The target is the tRNA threonylcarbamoyladenosine biosynthesis protein TsaE: MEVVAPLVDVESVAKSVIASVRKSAGESAVILLYGELAAGKTTLVSKIVELLGGGVATSPTFSLQQCYGAKLFHYDFYRVDFEEILSLGLIDEFEKSGWHFVEWADKELKVLLLDAGFTLFELNIEASGTKERKYRLKAIDA

The starting binder is a nanobody, numbered sequentially rather than by an antibody scheme: QVQLVETGGGLVQPGGSLRLSCTASGFTVGDYHMTWYRQAPGKQRELVAVISKNRGYTNYTDSVRGRFTISRDNTKNMVYLQMNSLKPEDTAVYYCNVLGGKSWGQGTQVTVSS

In silico complex, binder last:
Amino acid sequence: MEVVAPLVDVESVAKSVIASVRKSAGESAVILLYGELAAGKTTLVSKIVELLGGGVATSPTFSLQQCYGAKLFHYDFYRVDFEEILSLGLIDEFEKSGWHFVEWADKELKVLLLDAGFTLFELNIEASGTKERKYRLKAIDA
Amino acid sequence: QVQLVETGGGLVQPGGSLRLSCTASGFTVGDYHMTWYRQAPGKQRELVAVISKNRGYTNYTDSVRGRFTISRDNTKNMVYLQMNSLKPEDTAVYYCNVLGGKSWGQGTQVTVSS
Repeated sequence: MEVVAPLVDVESVAKSVIASVRKSAGESAVILLYGELAAGKTTLVSKIVELLGGGVATSPTFSLQQCYGAKLFHYDFYRVDFEEILSLGLIDEFEKSGWHFVEWADKELKVLLLDAGFTLFELNIEASGTKERKYRLKAIDA
Repeated sequence: QVQLVETGGGLVQPGGSLRLSCTASGFTVGDYHMTWYRQAPGKQRELVAVISKNRGYTNYTDSVRGRFTISRDNTKNMVYLQMNSLKPEDTAVYYCNVLGGKSWGQGTQVTVSS
């Protein structure tokens, strides 16, 4: 999936991401979000959560994880490294059935999740001019 | 030159124990996240355990959690895998590596059979 859309059209992008993940994944997936600070990662995840019935989303930047019902998980690892993620037992959370949206995953976390057999997607958000973003969703093979 | 030499494999009955050793040269194990992988015949190599650099935090794949323990000895530049309560499905060649490493040793065969 690849889409260029205005920032105000985040709902249409969210619907496209949902459709693409459902087409390729069963009940569980890990979606790694990439983009610079303020690229719209949290905004997109919040819209996806709302569309899937999870209610009003809040940022997990300080709590590291937010859960929305039994099936939706949102992580922000901006403030922690791989060792801290291991020490807090957060790898075990990815075993839970559902969709896991991960902001700021480092390279070591990606490698570990692939080697552990999780179904991964990468969602890249890049600026495209002053008012648009380019969204690219890709399934990651081991 | 990076080298990894795995030892300690063997034939063992179900419920038994083995201790695998990994001798590393060309780098210091404490400076890297170290892993154990295994590969059964006809299957892809799968992650078994990880120990983090510096502070030594660990994690395990679900199939071995509670039965296997990864550890290291930085003074000997070695990594270990203690395997308890072994099951036939643990039969595989076991490899150690740095997380994301592309250089592989020959591995050590573990066979769990009655």

The site is mostly helical. Target residues Phe82, Ile91, Val111, Leu112 and Ala116 offer hydrophobic surface among the acidic Asp81, Glu83, Asp92, Glu95, Glu108 and Asp115. The binder meets them with its three CDR loops and part of its framework.

Every structure and binding outcome here comes from computation, and nothing has been measured. Each step makes substitutions in the template, the best binder so far.

## Step 1: The CDR2 tip

Binder Lys53 and Asn54 graze target Glu83, while binder Arg55 forms salt bridges with target Asp81 and Glu83. What happens with Lys53 to Tyr, Asn54 to His and Arg55 to Glu?

Result: Predicted binding is about unchanged, and the template stays. The nanobody docks differently, with its Tyr53 and His54 against target Tyr34 and its Glu55 paired with target Arg136. Reversing the charge may disfavor the original acidic site.

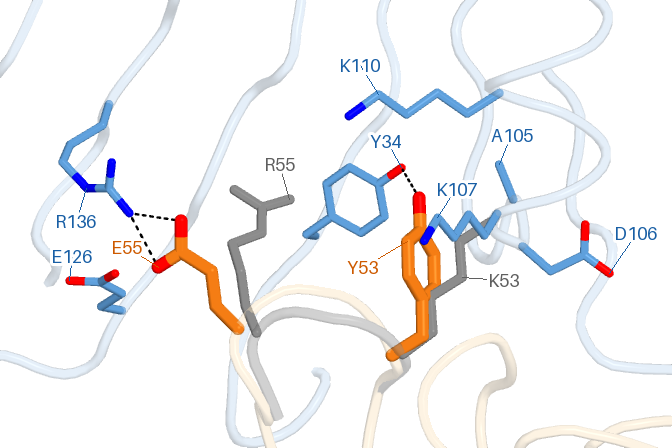
Lys53 to Tyr and Arg55 to Glu, with the old binder overlaid on the new pose: old side chains are gray, new ones orange, and target residues, including Tyr34 and Arg136, blue. Dashes in these pictures mark polar contacts in a single prediction; only those that persist from model to model count as bonds in the text.

## Step 2: Rearranging charges

Binder Ser52 hydrogen-bonds to target Glu83, Arg55 pairs with that acid, and Tyr57 rests on target Glu83 and Ser87. How do Ser52 to Thr, Arg55 to Asp and Tyr57 to Arg fare?

Result: The trio is predicted to diminish binding greatly, and no reliable pose emerges. Asp55 may be repelled by the target's acids, though its effect is not isolated.

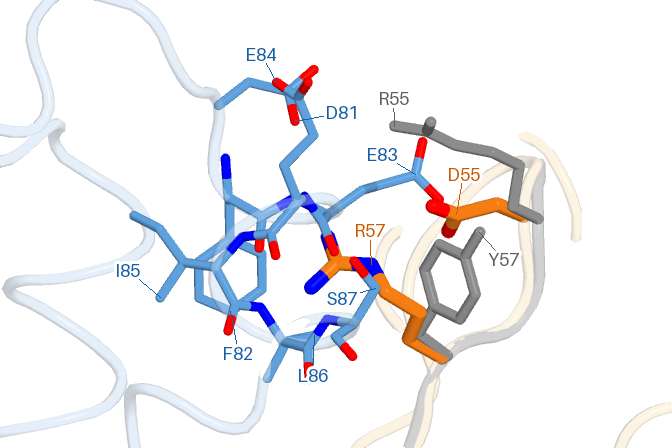
Tyr57 to Arg and Arg55 to Asp, overlaid on the template's pose near target Asp81, Glu83 and Ser87.

## Step 3: Larger side chains

Binder Ser52 and Tyr57 both meet target Glu83, and binder Gly100 brushes target Val111. What of Ser52 to Asn, Tyr57 to Trp and Gly100 to Lys?

Result: Predicted binding diminishes sharply, leaving the binder's placement uncertain. All three residues grow, so crowding is plausible.

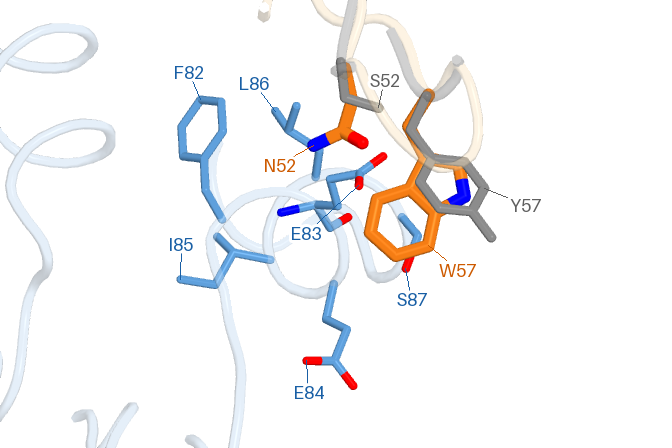
Tyr57 to Trp and Ser52 to Asn, set on the template's pose beside target Glu83 and Ser87.

## Step 4: Tryptophan in CDR3

Binder Leu99 nestles against target Phe82, Glu108, Val111 and Leu112. What does Leu99 to Trp do?

Result: This substitution alone is predicted to diminish binding severely. There is no dependable complex to inspect, but the indole is probably too bulky for the space leucine fills.

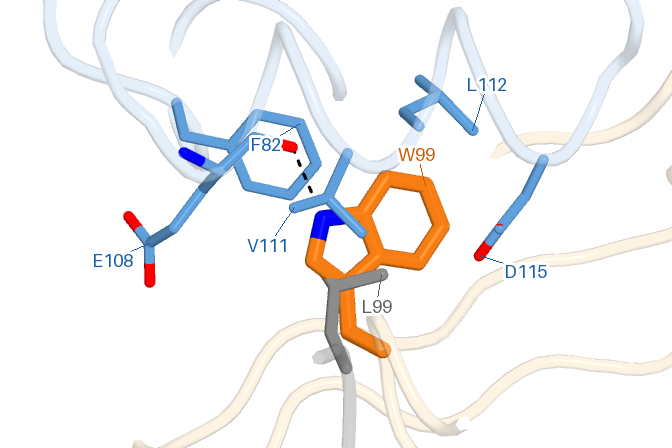
Leu99 to Trp among target Phe82, Glu108, Val111 and Leu112.

## Step 5: CDR1 and CDR2

In CDR1, binder His33 lies against target Phe82 and Glu108, while binder Asn54 skims target Glu83 and Arg55 pairs with it. What follows from His33 to Tyr, Asn54 to Asp and Arg55 to Pro?

Result: Modelled binding is greatly diminished, with no credible docking. Losing salt bridges while adding an acid could be responsible, as could the larger ring or proline's rigidity.

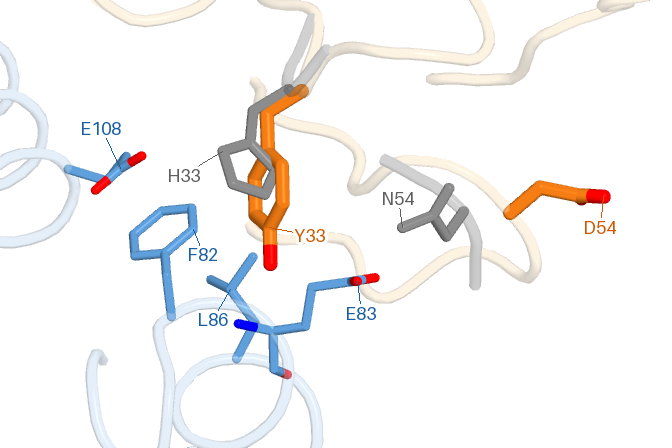
His33 to Tyr and Asn54 to Asp, overlaid on the template's pose near target Phe82, Glu83 and Glu108.

## Step 6: Tyrosine in CDR3

Binder Leu99 sits on the largely hydrophobic patch around target Phe82 and Val111. Does Leu99 to Tyr behave differently from tryptophan?

Result: It too is predicted to diminish binding greatly, and its pose is unresolved. The patch seems to suit a compact aliphatic side chain better than a large, flat ring.

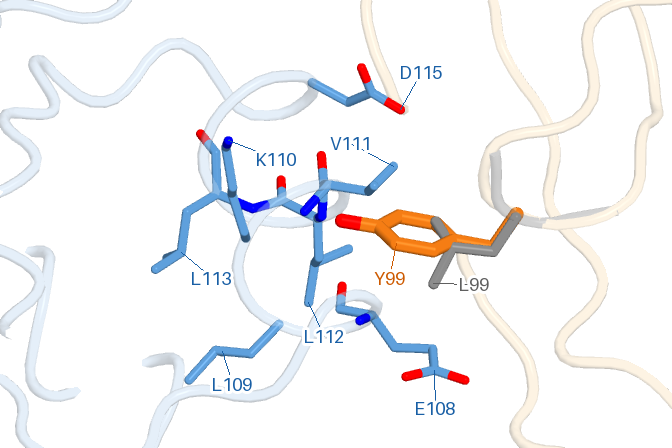
Leu99 to Tyr, placed on the template's pose by target Glu108, Val111 and Leu112.

## Step 7: Along CDR2

Binder Asn54 grazes target Glu83, and binder Arg55 bridges to target Asp81 and Glu83. Binder Asn59 touches target Ile91 and hydrogen-bonds to target Asp92. What about Asn54 to Lys, Arg55 to Gly and Asn59 to Tyr?

Result: The combination is predicted to boost binding and becomes the template. Lys54 takes over the salt bridge to target Asp81, and binder residues 53 to 55 make backbone hydrogen bonds with target Glu83. Tyr59 covers target Ile91 and Leu112 and hydrogen-bonds to target Glu95, which also pairs with binder Arg65. Glycine's flexibility and tyrosine's reach may both help, but their contributions cannot be separated.

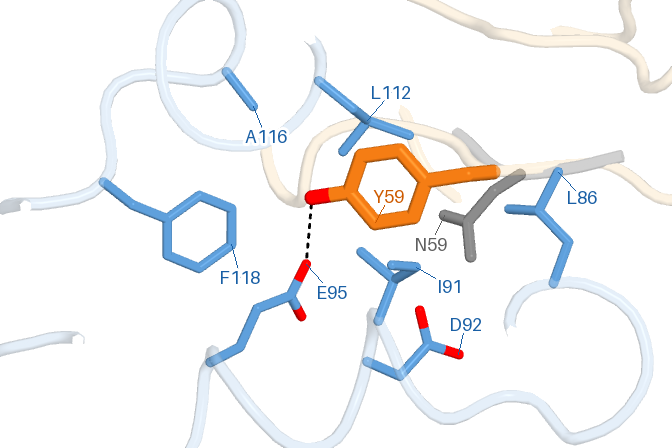
Asn59 to Tyr amid target Ile91, Asp92, Glu95 and Leu112.

## Step 8: Valine in CDR1

Binder His33 now contacts target Phe82, Glu83 and Glu108. How does His33 to Val compare?

Result: Valine is predicted to diminish binding. It meets target Phe82 and Leu86 but neither acid, and backbone hydrogen bonds vanish between binder Leu47 and target Asp115 and between binder Lys54 and target Glu83. Histidine may help seat the wider interface.

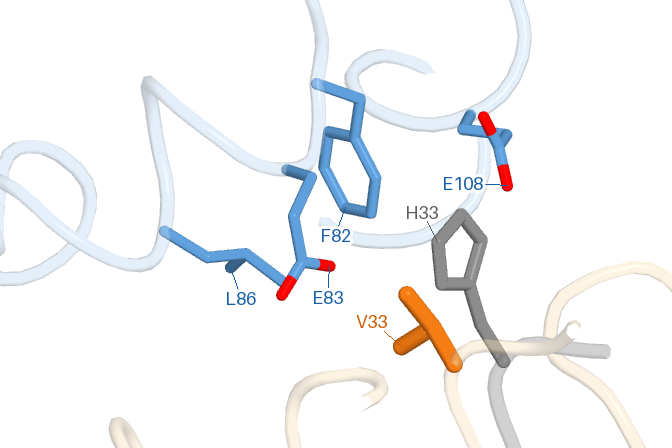
His33 to Val beside target Phe82, Glu83, Leu86 and Glu108.

## Step 9: Glycine in CDR2

Binder Ser52 touches target Glu83 and hydrogen-bonds to it. Does Ser52 to Gly matter?

Result: Predicted binding holds roughly level, and the template keeps serine. Glycine only brushes target Glu83 and Leu86, so the hydrogen bond appears dispensable, perhaps because the neighboring backbone also holds that acid.

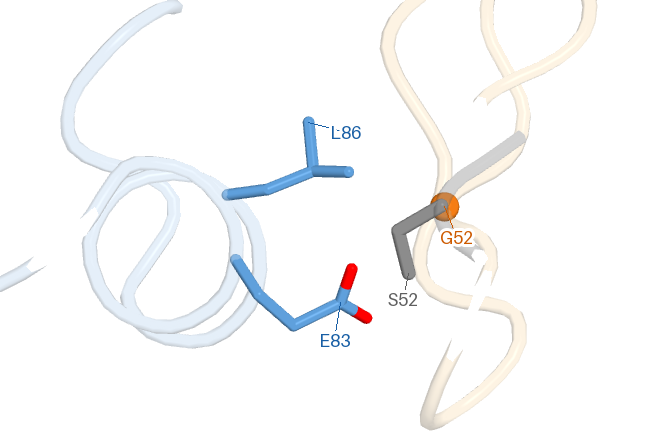
Ser52 to Gly near target Glu83 and Leu86.

## Step 10: Both lysines and Leu99

Binder Lys53 and Lys54 make backbone hydrogen bonds with target Glu83, and the latter pairs with target Asp81. Binder Leu99 meets target Phe82, Glu108 and Val111. Where do Lys53 to Tyr, Lys54 to Asn and Leu99 to Tyr lead?

Result: Computed binding diminishes steeply, without a trustworthy pose. Tyr99 may suffice to explain this, given step 6, and removing positive charge could add to it.

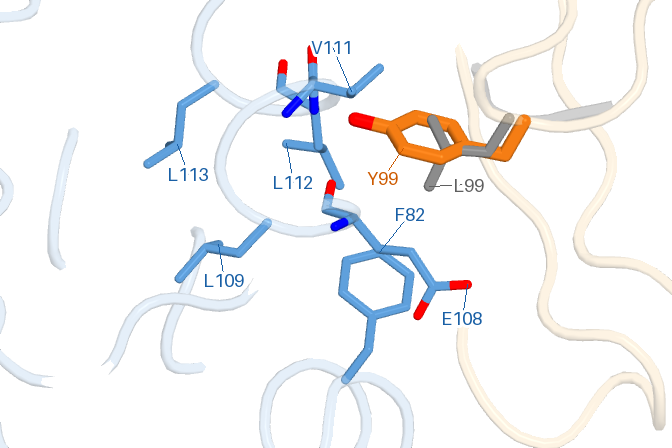
Leu99 to Tyr, overlaid on the template's pose near target Phe82, Glu108 and Val111.

## Step 11: Arginine, leucine and proline

Binder Ser52 bonds to target Glu83, Tyr57 lies on target Leu86 and Ser87, and Leu99 covers the patch at target Phe82. What comes of Ser52 to Arg, Tyr57 to Leu and Leu99 to Pro?

Result: Together they are predicted to diminish binding greatly, and no convincing complex appears. Arginine may crowd CDR2, while proline may distort CDR3.

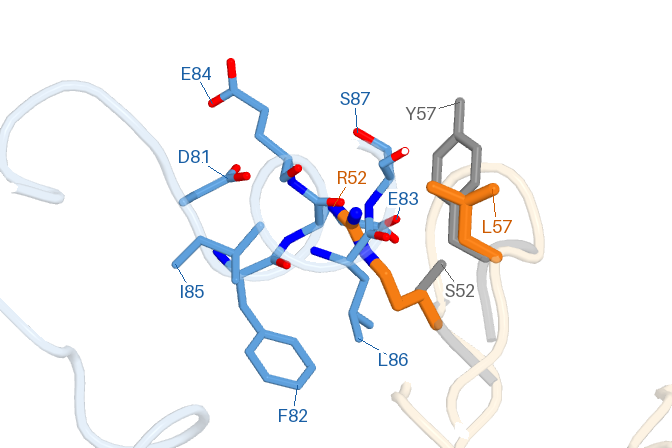
Ser52 to Arg and Tyr57 to Leu, set on the template's pose by target Glu83, Leu86 and Ser87.

## Step 12: Positions 58, 99 and 100

Binder Thr58 skims target Leu86, while binder Leu99 presses on target Val111 and Gly100 just reaches it. How do Thr58 to Arg, Leu99 to Phe and Gly100 to Ala perform?

Result: Predicted binding is much diminished, and the docking is uncertain. Another ring at position 99 is the likeliest cause, though the other substitutions may contribute.

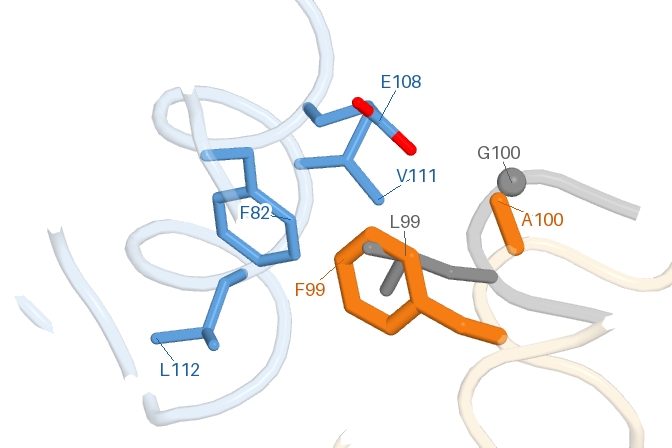
Leu99 to Phe and Gly100 to Ala beside target Phe82, Val111 and Leu112.

## Step 13: Aspartate in CDR3

Binder Gly101 makes no consistent contact with the target. What would you expect from Gly101 to Asp?

Result: It is predicted to boost binding, and Asp101 joins the template. Aspartate makes no lasting target contact either, so the contacts do not explain the gain. An effect on loop shape is one possibility.

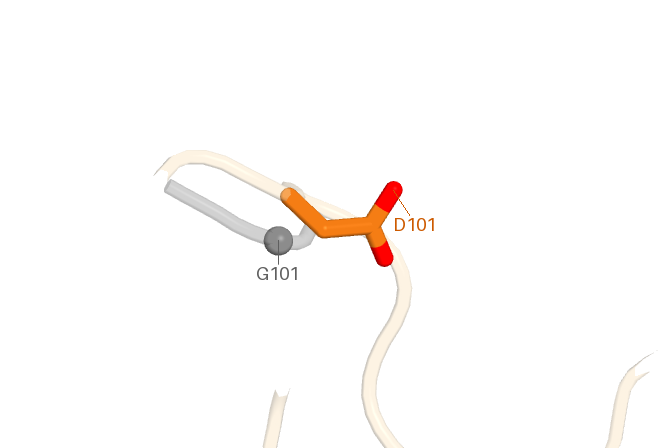
Gly101 to Asp, with no target residue near enough to draw.

## Step 14: All three loops

Binder His33 and Leu99 share target Phe82 and Glu108, and binder Ser52 bonds to target Glu83. What happens with His33 to Phe, Ser52 to Tyr and Leu99 to Val?

Result: Modelled binding diminishes drastically, with no clear placement. Tyrosine may not fit serine's space, and valine may fall short of the surface leucine reaches.

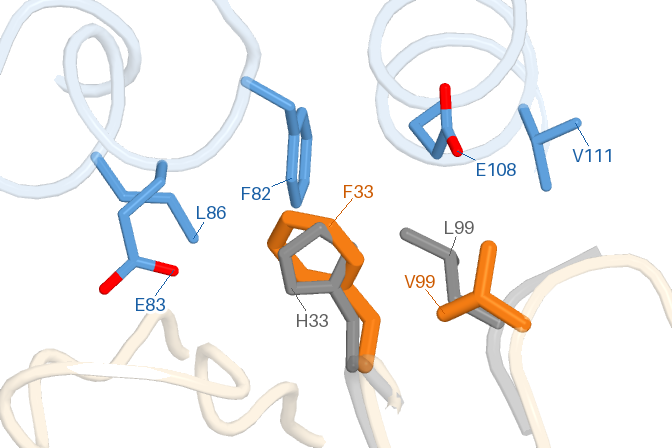
His33 to Phe and Leu99 to Val, overlaid on the template's pose near target Phe82 and Glu108.

## Step 15: Leucine at 59

Binder Tyr59 lies across target Ile91 and Leu112 and hydrogen-bonds to target Glu95. What does Tyr59 to Leu change?

Result: Leucine is predicted to diminish binding. It touches target Leu86, Ile91 and Leu112 but loses the hydrogen bond. Binder Leu47, Val50 and Thr61 also lose interactions with target Asp115, Leu112 and Ala116, respectively. Hydrophobic contact alone apparently cannot replace tyrosine.

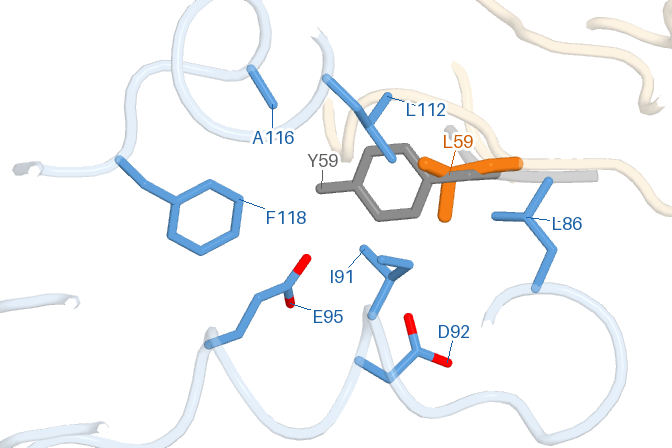
Tyr59 to Leu among target Leu86, Ile91, Glu95 and Leu112.

## Step 16: Arginine at 59

Binder Tyr59 reaches both the target's acidic Glu95 and its hydrophobic Ile91 and Leu112. How does Tyr59 to Arg fare?

Result: Predicted binding diminishes greatly, and no pose can be trusted. Although arginine could pair with the acid, it probably suits the hydrophobic neighbors poorly.

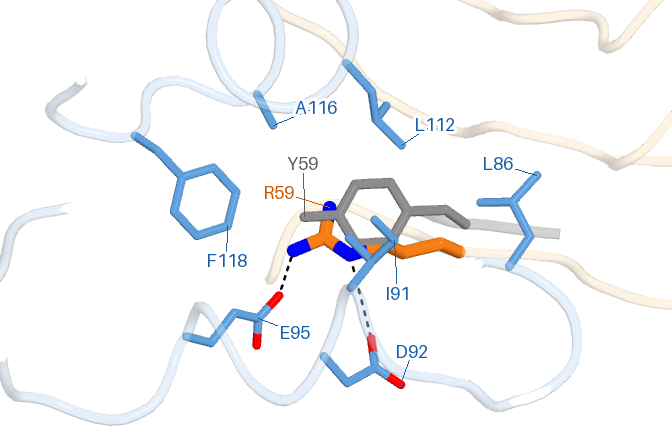
Tyr59 to Arg beside target Ile91, Glu95 and Leu112.

## Step 17: Two tyrosines and Leu99

Binder Tyr57 rests on target Glu83, Leu86 and Ser87. Binder Tyr59 spans target Ile91, Glu95 and Leu112, and binder Leu99 meets target Phe82 and Glu108. What of Tyr57 to Phe, Tyr59 to Ser and Leu99 to Arg?

Result: The set is predicted to diminish binding severely, leaving the complex undefined. Serine likely gives up tyrosine's packing, while arginine brings charge to a partly hydrophobic patch.

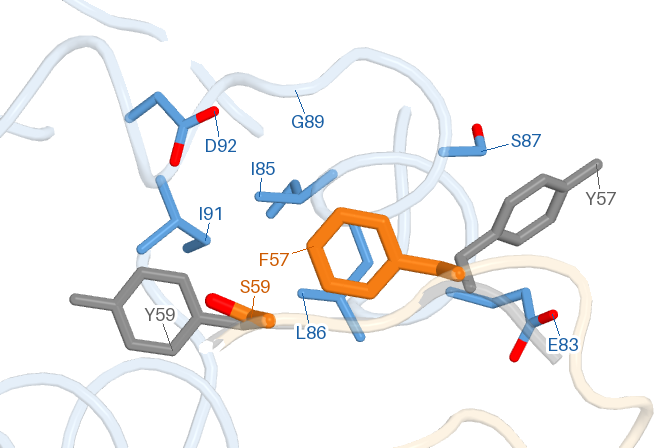
Tyr57 to Phe and Tyr59 to Ser, placed on the template's pose near target Leu86, Ser87 and Ile91.

## What this target asks of a binder

The best design is the template from step 13: QVQLVETGGGLVQPGGSLRLSCTASGFTVGDYHMTWYRQAPGKQRELVAVISKKGGYTYYTDSVRGRFTISRDNTKNMVYLQMNSLKPEDTAVYYCNVLGDKSWGQGTQVTVSS

It carries Asn54 to Lys, Arg55 to Gly, Asn59 to Tyr and Gly101 to Asp. Together these are predicted to boost binding greatly over the start, although confidence in the modelled interface is only moderate.

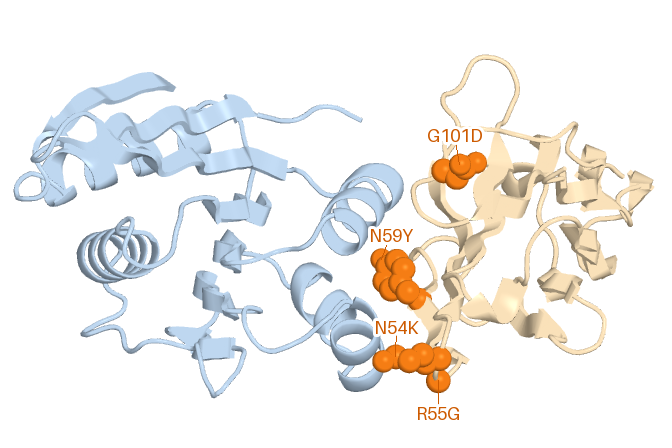
The whole final complex, with the target pale blue, the binder pale orange and side chains that differ from the start as orange spheres.

The predictions favor Leu99 and His33 against target Phe82 and Glu108, and Tyr59, whose ring covers hydrophobic surface while its hydroxyl can reach target Glu95. They favor a Lys53, Lys54, Gly55 stretch that holds target Glu83 through backbone hydrogen bonds, with a small residue at 52. Binder Tyr57 packs alongside, though it is never changed alone. In the framework, Tyr37 and Leu47 engage target Asp115, and Arg65 pairs with target Glu95. Binder Asp101 is favored for reasons the contacts do not reveal.

The predictions argue against large aromatic rings at binder position 99, valine at 33, and leucine or arginine at 59. More tentatively, since the evidence comes from combined substitutions, they also disfavor bulk at 52 and acids at 54 or 55, which face the target's own acids.